Student: An arginine on one of the target's helices faces the binder, a nanobody. The target is the addiction module toxin RelE, from Pseudomonadota.

Target sequence: MARVEWTKHALKQLKSIPGNYRKAISEKISMLQRYPALVANLDIKKMAGGEGEFRMRVGDYRVIYRIENGEPVVITIQRIARRTSTTY

Starting nanobody: QVQLVQSGGGLVQAGGSLRLSCAASVRVSDLAGVGWYRQAPGKQRELVADIWSSGLTNYADSGKGRFTISRDNAKNTVYLQMNRLKPEDTAVYYCHALLHFFVNDDAWGQGTQVTVSS

Structure prediction before any mutation:
């Protein structure tokens, strides 16, 4: 099981998202808490640029996160953005 | 505190079926997600299946097509139906609940032995 942590920026973004999408995003993020189990069932890609960031798609949104190995493993949600032609 | 009480394990011949039950002390519809893990002797605990408050289900490859997770809100119970059981399915099975989305607050059932004889 991984611990999920949030940047202040990511929490603010989550709160600004409409309620039905916010619930869906929260559910998928909670599925990350089961890391490494069943992550292949999530729409995840490693992001370019060598920053060690991953992107998970949830509907029209992208969740950007990092994984830090340890006891426990820590997953930090960096930012949540609506899918456009670019998401950083 | 949420309590999870498991039942339905036991000894079964290969090719047989078992249904595991996990009864919660709260409404299962109020839980963010419920999953079944298993641990065979000398192995790491592995997630077998989960069901989320939205009704979304996920299955590990080891039980895909043979196992079905379901939820009965009236009985506050989550089930794991296991069909076409194999000796490799022998393990202690644990139910696990996330109480709230992404809050680091969870509960475990007491564990149920499943033994599949050849």
């Amino acid at each position: 099981m991984a611990r999920v942590e949030w940047t202040k920026h990511a929490l603010k973004q989550l709160k600004s998202i409409p309620g039905n999408y916010r619930k869906a995003i929260s559910e998928k993020i909670s599925m990350l808490q089961r890391y490494p189990a069943l992550v292949a069932n999530l729409d995840i890609k490693k992001m370019a640029g060598g920053e060690g960031e991953f992107r998970m798609r949830v509907g029209d949104y992208r969740v950007i996160y990092r994984i830090e190995n340890g006891e426990p493993v820590v997953i930090t949600i960096q930012r949540i953005a609506r899918r456009t032609s670019t998401t950083y | 505190q949420v309590q999870l009480v498991q039942s339905g394990g036991g000894l079964v011949q290969a090719g047989g079926s078992l249904r595991l039950s996990c009864a919660a002390s709260v409404r299962v519809s109020d839980l963010a997600g419920v999953g079944w893990y298993r641990q065979a002797p000398g192995k790491q605990r592995e997630l077998v299946a989960d069901i989320w408050s939205s009704g979304l289900t996920n299955y590990a490859d080891s039980g895909k097509g043979r196992f079905t997770i379901s939820r009965d809100n009236a009985k506050n119970t989550v089930y794991l139906q296991m069909n076409r059981l194999k000796p490799e399915d022998t393990a202690v099975y644990y139910c696990h609940a996330l109480l709230h989305f992404f809050v680091n607050d969870d509960a475990w059932g007491q564990g149920t032995q499943v033994t599949v004889s050849s």

What surrounds that arginine?

Tutor: Numbering each chain sequentially, without an antibody scheme, it is target R34. Binder D50 forms a salt bridge with it, Y37 and H96 hydrogen-bond to it, and L47 and W52 lie against it. CDR2 also meets target E27 and M31, while CDR3 reaches W6 and L14. All structures and outcomes here are computed predictions, judged at the interface, rather than measurements.

Student: We compare each mutant with the working design, the best so far. Binder F102, in CDR3, contacts target W6, L14, S26 and I29, and its backbone hydrogen-bonds to S30. Would F102->I strengthen the predicted grip?

Tutor: Yes, it does, and it enters the working design. Isoleucine keeps W6, S26 and the backbone bond but loses L14 and I29. Fewer contacts don't explain a gain, though a compact hydrophobic group may fit more comfortably.

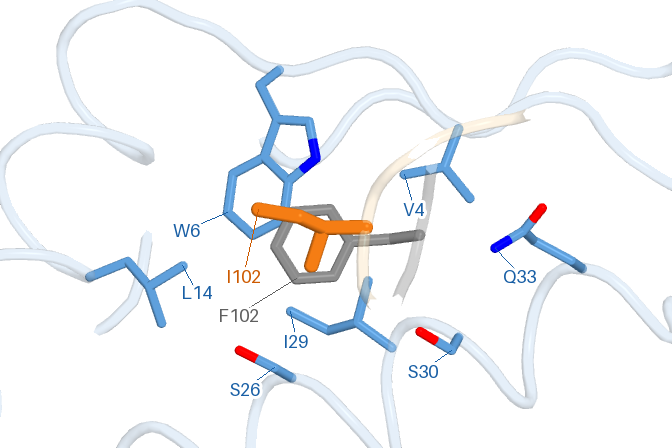
F102->I near target W6, L14, S26 and S30, with the old side chain gray, the new one orange and target residues blue. These views use one predicted model apiece and draw its polar contacts as dashes; the text counts only contacts that most of the models share.

Student: Binder G33, in CDR1, grazes target R34. Is G33->D harmful or helpful?

Tutor: Very harmful in the prediction, which finds no reliable pose. An acid near arginine sounds attractive, but there may be room only for glycine.

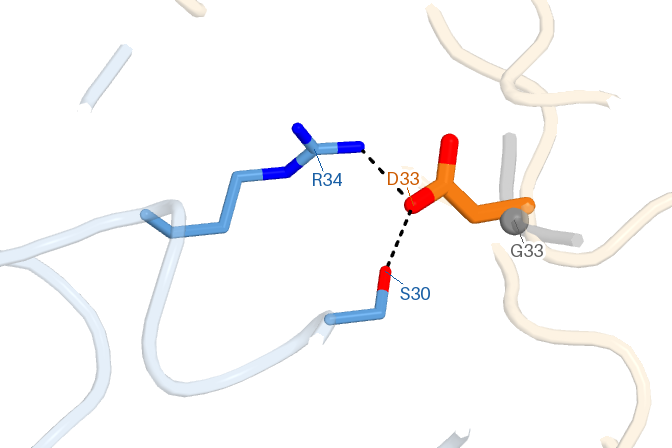
G33->D with target S30 and R34.

Student: Binder S53, in CDR2, hydrogen-bonds to target E27. Is S53->D predicted to strengthen or weaken binding?

Tutor: Neither; predicted binding stays about the same, so serine remains. Aspartate forms a salt bridge with target K23 and a backbone hydrogen bond to E27. Repulsion from E27 may cancel the benefit.

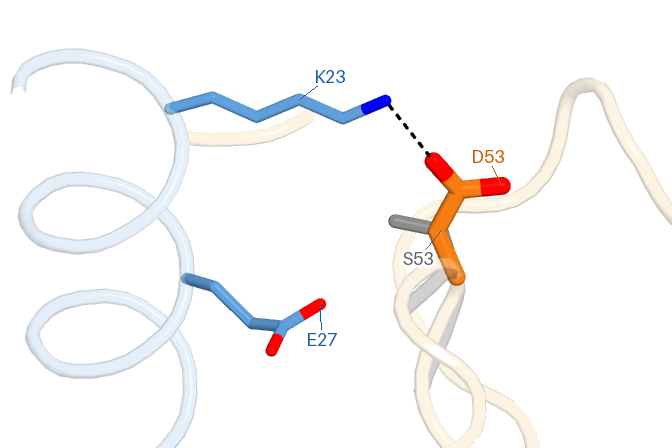
S53->D with target K23 and E27.

Student: Binder V34 in CDR1 brushes target R34, and Y59 in CDR2 brushes target L38. Would V34->A with Y59->V tighten the grip?

Tutor: No, the modelled grip weakens. Both contacts stay marginal, and binder W108 gains one with target M1. Smaller side chains may support the loops less well, but neither substitution can be blamed separately.

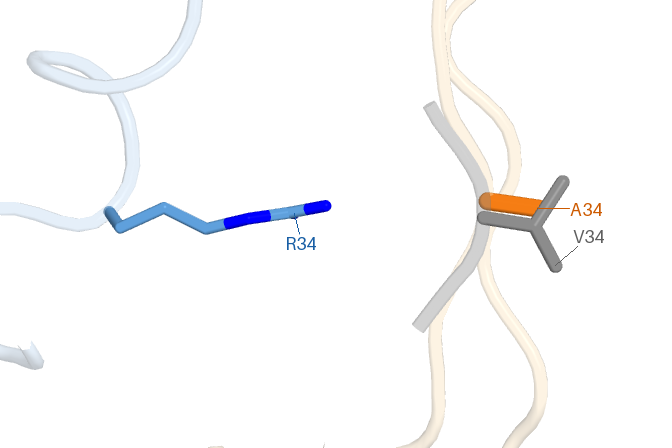
V34->A, one of the paired substitutions, with target R34.

Student: Binder S54, in CDR2, hydrogen-bonds to target E27 through both backbone and side chain. Does S54->R harm or help?

Tutor: It harms the predicted complex. Arginine keeps the backbone bond, rests against E27 and forms a salt bridge with it. That apparently fails to replace serine's short, well-placed hydroxyl.

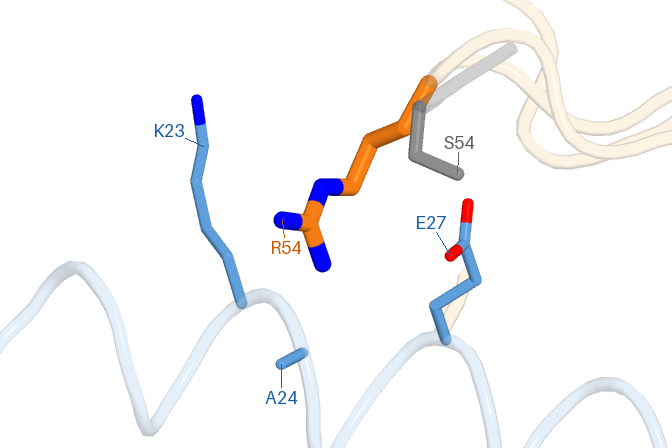
S54->R with target K23, A24 and E27.

Student: Binder D50, in CDR2, has its salt bridge to target R34, while D106 in CDR3 hardly reaches target M1. Is D50->S with D106->L expected to strengthen or weaken binding?

Tutor: It is expected to weaken it greatly, leaving the docking uncertain. Losing the salt bridge is a plausible cause, although D106->L could contribute.

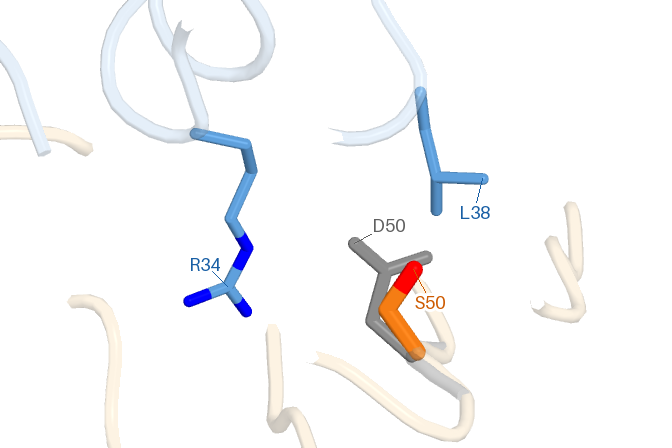
D50->S with target R34 and L38, the mutant laid onto the earlier design's pose.

Student: Back to binder V34, at the fringe of target R34. Would V34->E improve the hold?

Tutor: No, the computed hold loosens. Glutamate still only skims R34 and makes no salt bridge. The contacts don't explain the loss; valine may matter for the nanobody's own packing.

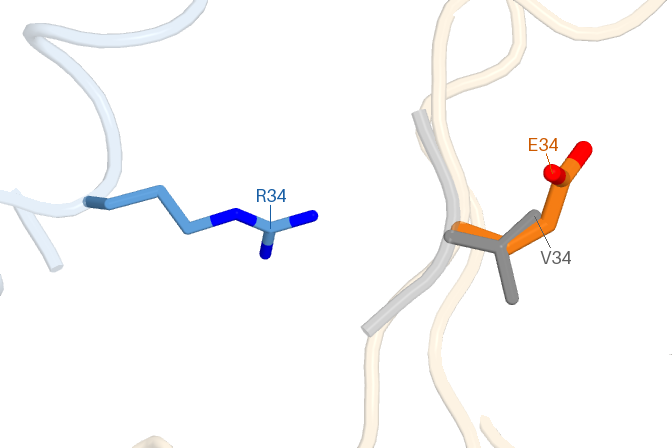
V34->E with target R34.

Student: Is S54->I harmful or helpful, given that binder serine's bonds to target E27?

Tutor: Severely harmful by prediction, with no trustworthy pose. Isoleucine has no hydroxyl to offer, and its branched hydrocarbon probably crowds the carboxylate.

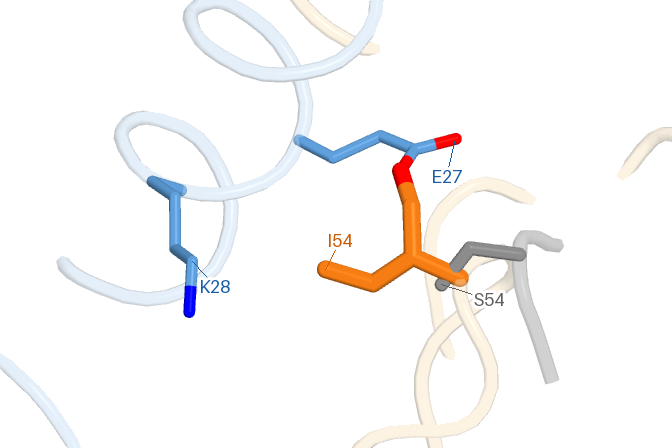
S54->I with target E27 and K28.

Student: Binder G33 lies just within reach of target R34. Is the longer acid of G33->E predicted to strengthen or weaken binding?

Tutor: To weaken it sharply, and the complex cannot be placed with confidence. Both acids fare badly, suggesting limited space or a backbone that needs glycine, though charge itself could be the problem.

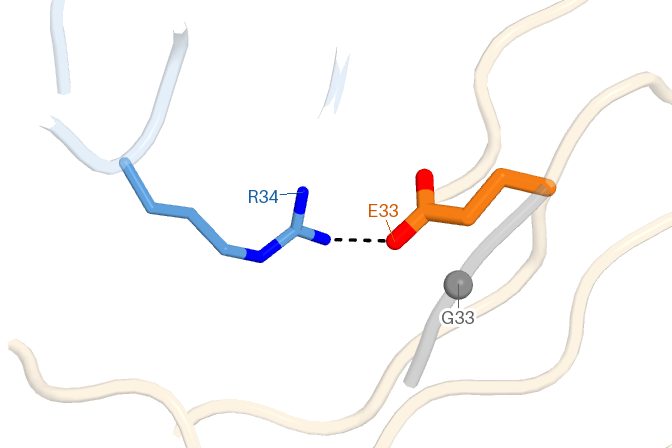
G33->E with target R34.

Student: Binder N58, in CDR2, rests on target L38. Would N58->D strengthen the grip?

Tutor: No, the predicted grip is far weaker, without a dependable pose. The shape hardly changes, so the likely cost is putting a charge against leucine.

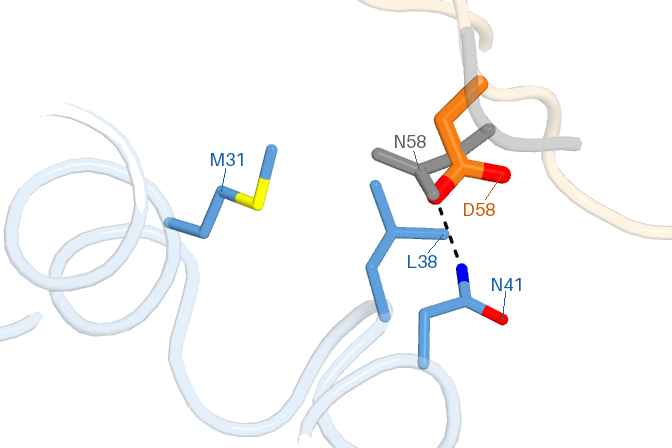
N58->D with target M31, L38 and N41.

Student: Does S54->D, at the binder serine bonded to target E27, harm or help?

Tutor: It does great harm in the model, and no convincing arrangement emerges. Replacing a hydrogen-bond donor with an acid probably sets two negative charges against each other.

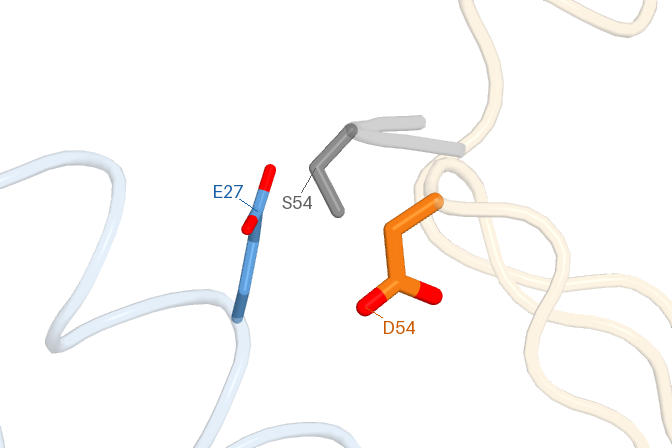
S54->D with target E27.

Student: Binder S53 hydrogen-bonds to target E27, and N58 touches target L38. Is S53->L with N58->F predicted to strengthen or weaken binding?

Tutor: It is predicted to strengthen it, and both join the working design. Leucine makes little contact with E27, while phenylalanine spreads across target M31, L38 and N41. Binder Y37 also gains packing against target R34, and W108 against target M1. Covering a largely hydrophobic patch is a plausible reason, but the pair shares the credit.

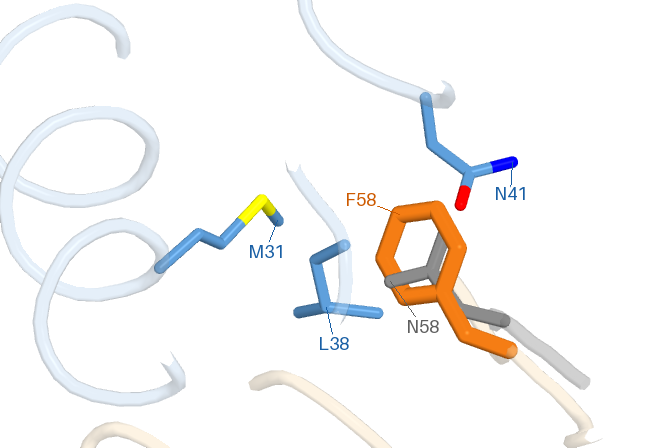
N58->F, one of the paired substitutions, with target M31, L38 and N41.

Student: Binder N104, in CDR3, now lies against target R3 and V4 and hydrogen-bonds to V4's backbone. Would N104->Y strengthen the grip?

Tutor: No, it weakens the modelled grip. Tyrosine touches target R3 and Q33 but loses V4 and the hydrogen bond. A small amide seems better suited to this strand.

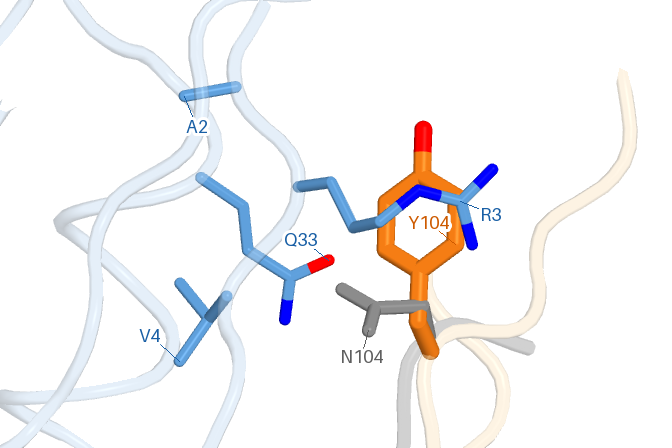
N104->Y with target R3, V4 and Q33.

Student: What about a ring in place of binder S54, the partner of target E27? Is S54->Y harmful or helpful?

Tutor: Very harmful, as computed, with the pose left unresolved. Tyrosine has a hydroxyl, but presumably holds it too far out to mimic serine.

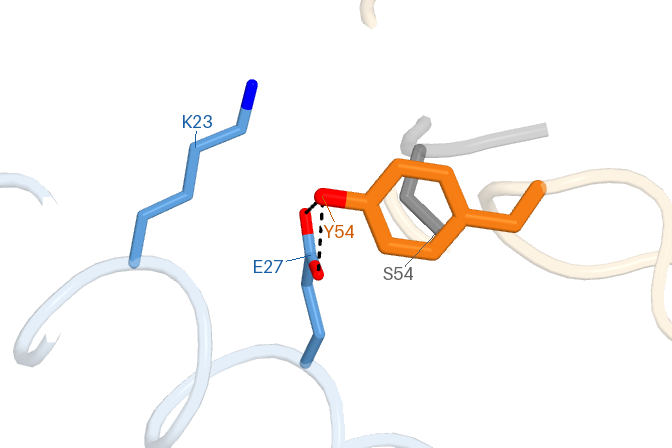
S54->Y with target K23 and E27.

Student: Binder S54 bonds to target E27, and N104 to target V4's backbone. Is S54->K with N104->D expected to strengthen or weaken binding?

Tutor: To weaken it substantially; the prediction settles on no credible pose. Lysine may be too long, and aspartate lacks asparagine's donor group. Either or both could be responsible.

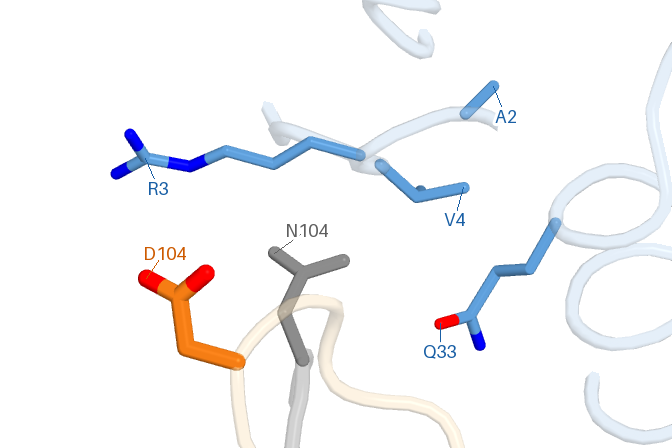
N104->D with target R3, V4 and Q33, the mutant laid onto the earlier design's pose.

Student: Binder L98, in CDR3, leans on target Q33. Would L98->I strengthen the grip?

Tutor: Yes, predicted binding improves, and the working design takes it. Isoleucine contacts both Q33 and R34 of the target, while binder W52 loses its contact with R34. Branching nearer the backbone may fit the arginine's stem better.

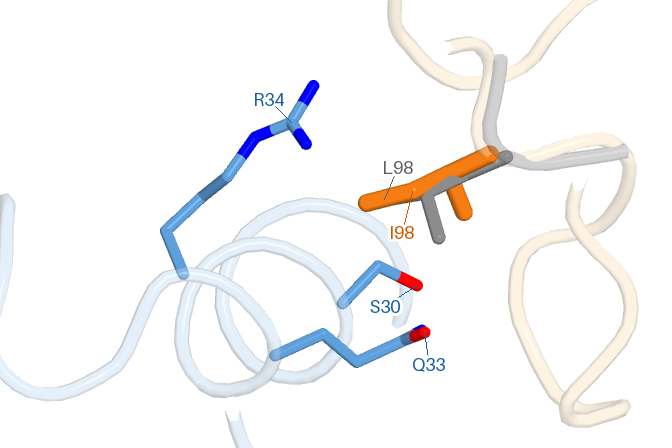
L98->I with target S30, Q33 and R34.

Student: Binder D50 sits against target R34 and pairs with its charge. Is D50->Y harmful or helpful?

Tutor: The predicted harm is large, and no reliable docking remains. Tyrosine removes the charge and adds bulk. Together with the mutant containing D50->S, this suggests the salt bridge matters.

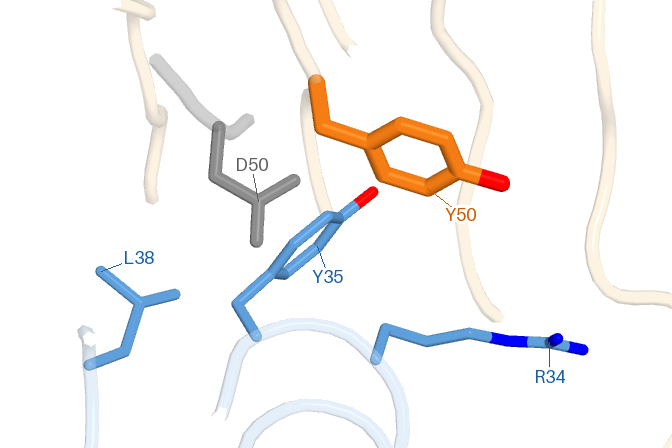
D50->Y with target R34, Y35 and L38.

Student: Binder G35, in CDR1, only just meets target R34. Is G35->D predicted to strengthen or weaken binding?

Tutor: It is predicted to weaken it greatly. Aspartate does form a salt bridge with R34, but binder Y37 loses its packing against target M1 and R34, and binder L47 loses target A37. The added side chain probably disturbs an already fitted site.

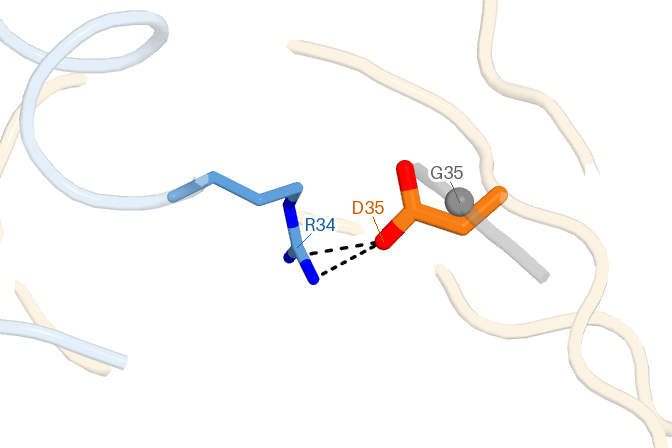
G35->D with target R34.

Student: Which design is best overall?

Tutor: The one carrying F102->I, S53->L, N58->F and L98->I. Its predicted binding is far better than the start's, and its modelled interface is confident.

Final sequence: QVQLVQSGGGLVQAGGSLRLSCAASVRVSDLAGVGWYRQAPGKQRELVADIWLSGLTFYADSGKGRFTISRDNAKNTVYLQMNRLKPEDTAVYYCHAILHFIVNDDAWGQGTQVTVSS

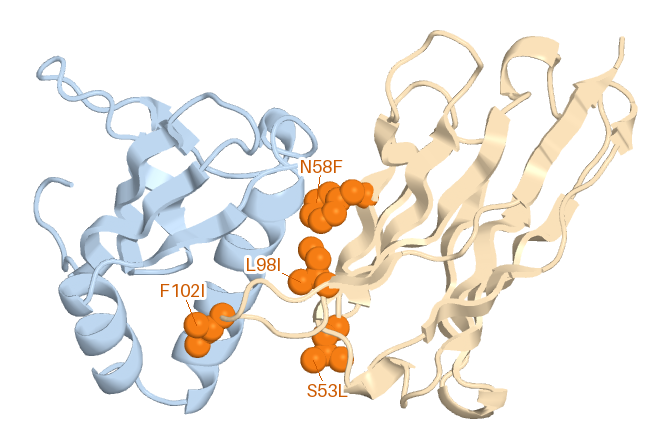
The whole final complex, with the target pale blue, the binder pale orange and side chains that differ from the start as orange spheres.

Student: So what does this target want from a binder?

Tutor: The predictions favor a snug enclosure for target R34: an acid at binder position 50, hydrogen bonds from Y37 and H96, and hydrophobic support from L47 and I98. At target E27 they favor the small hydroxyl of binder S54, while neighboring position 53 is more tolerant. At the target's V4 backbone they favor the amide of binder N104.

Around those polar anchors, the favored design places binder W52 and F101 along the target helix, F58 over target M31 and L38, and the compact I102 against target W6 and L14.

The predictions argue against acids at binder positions 33, 34, 35 and 58, and against bulk or charge at 54. A new salt bridge is no guarantee: here, preserving the close fit appears to matter more than adding opposite charges.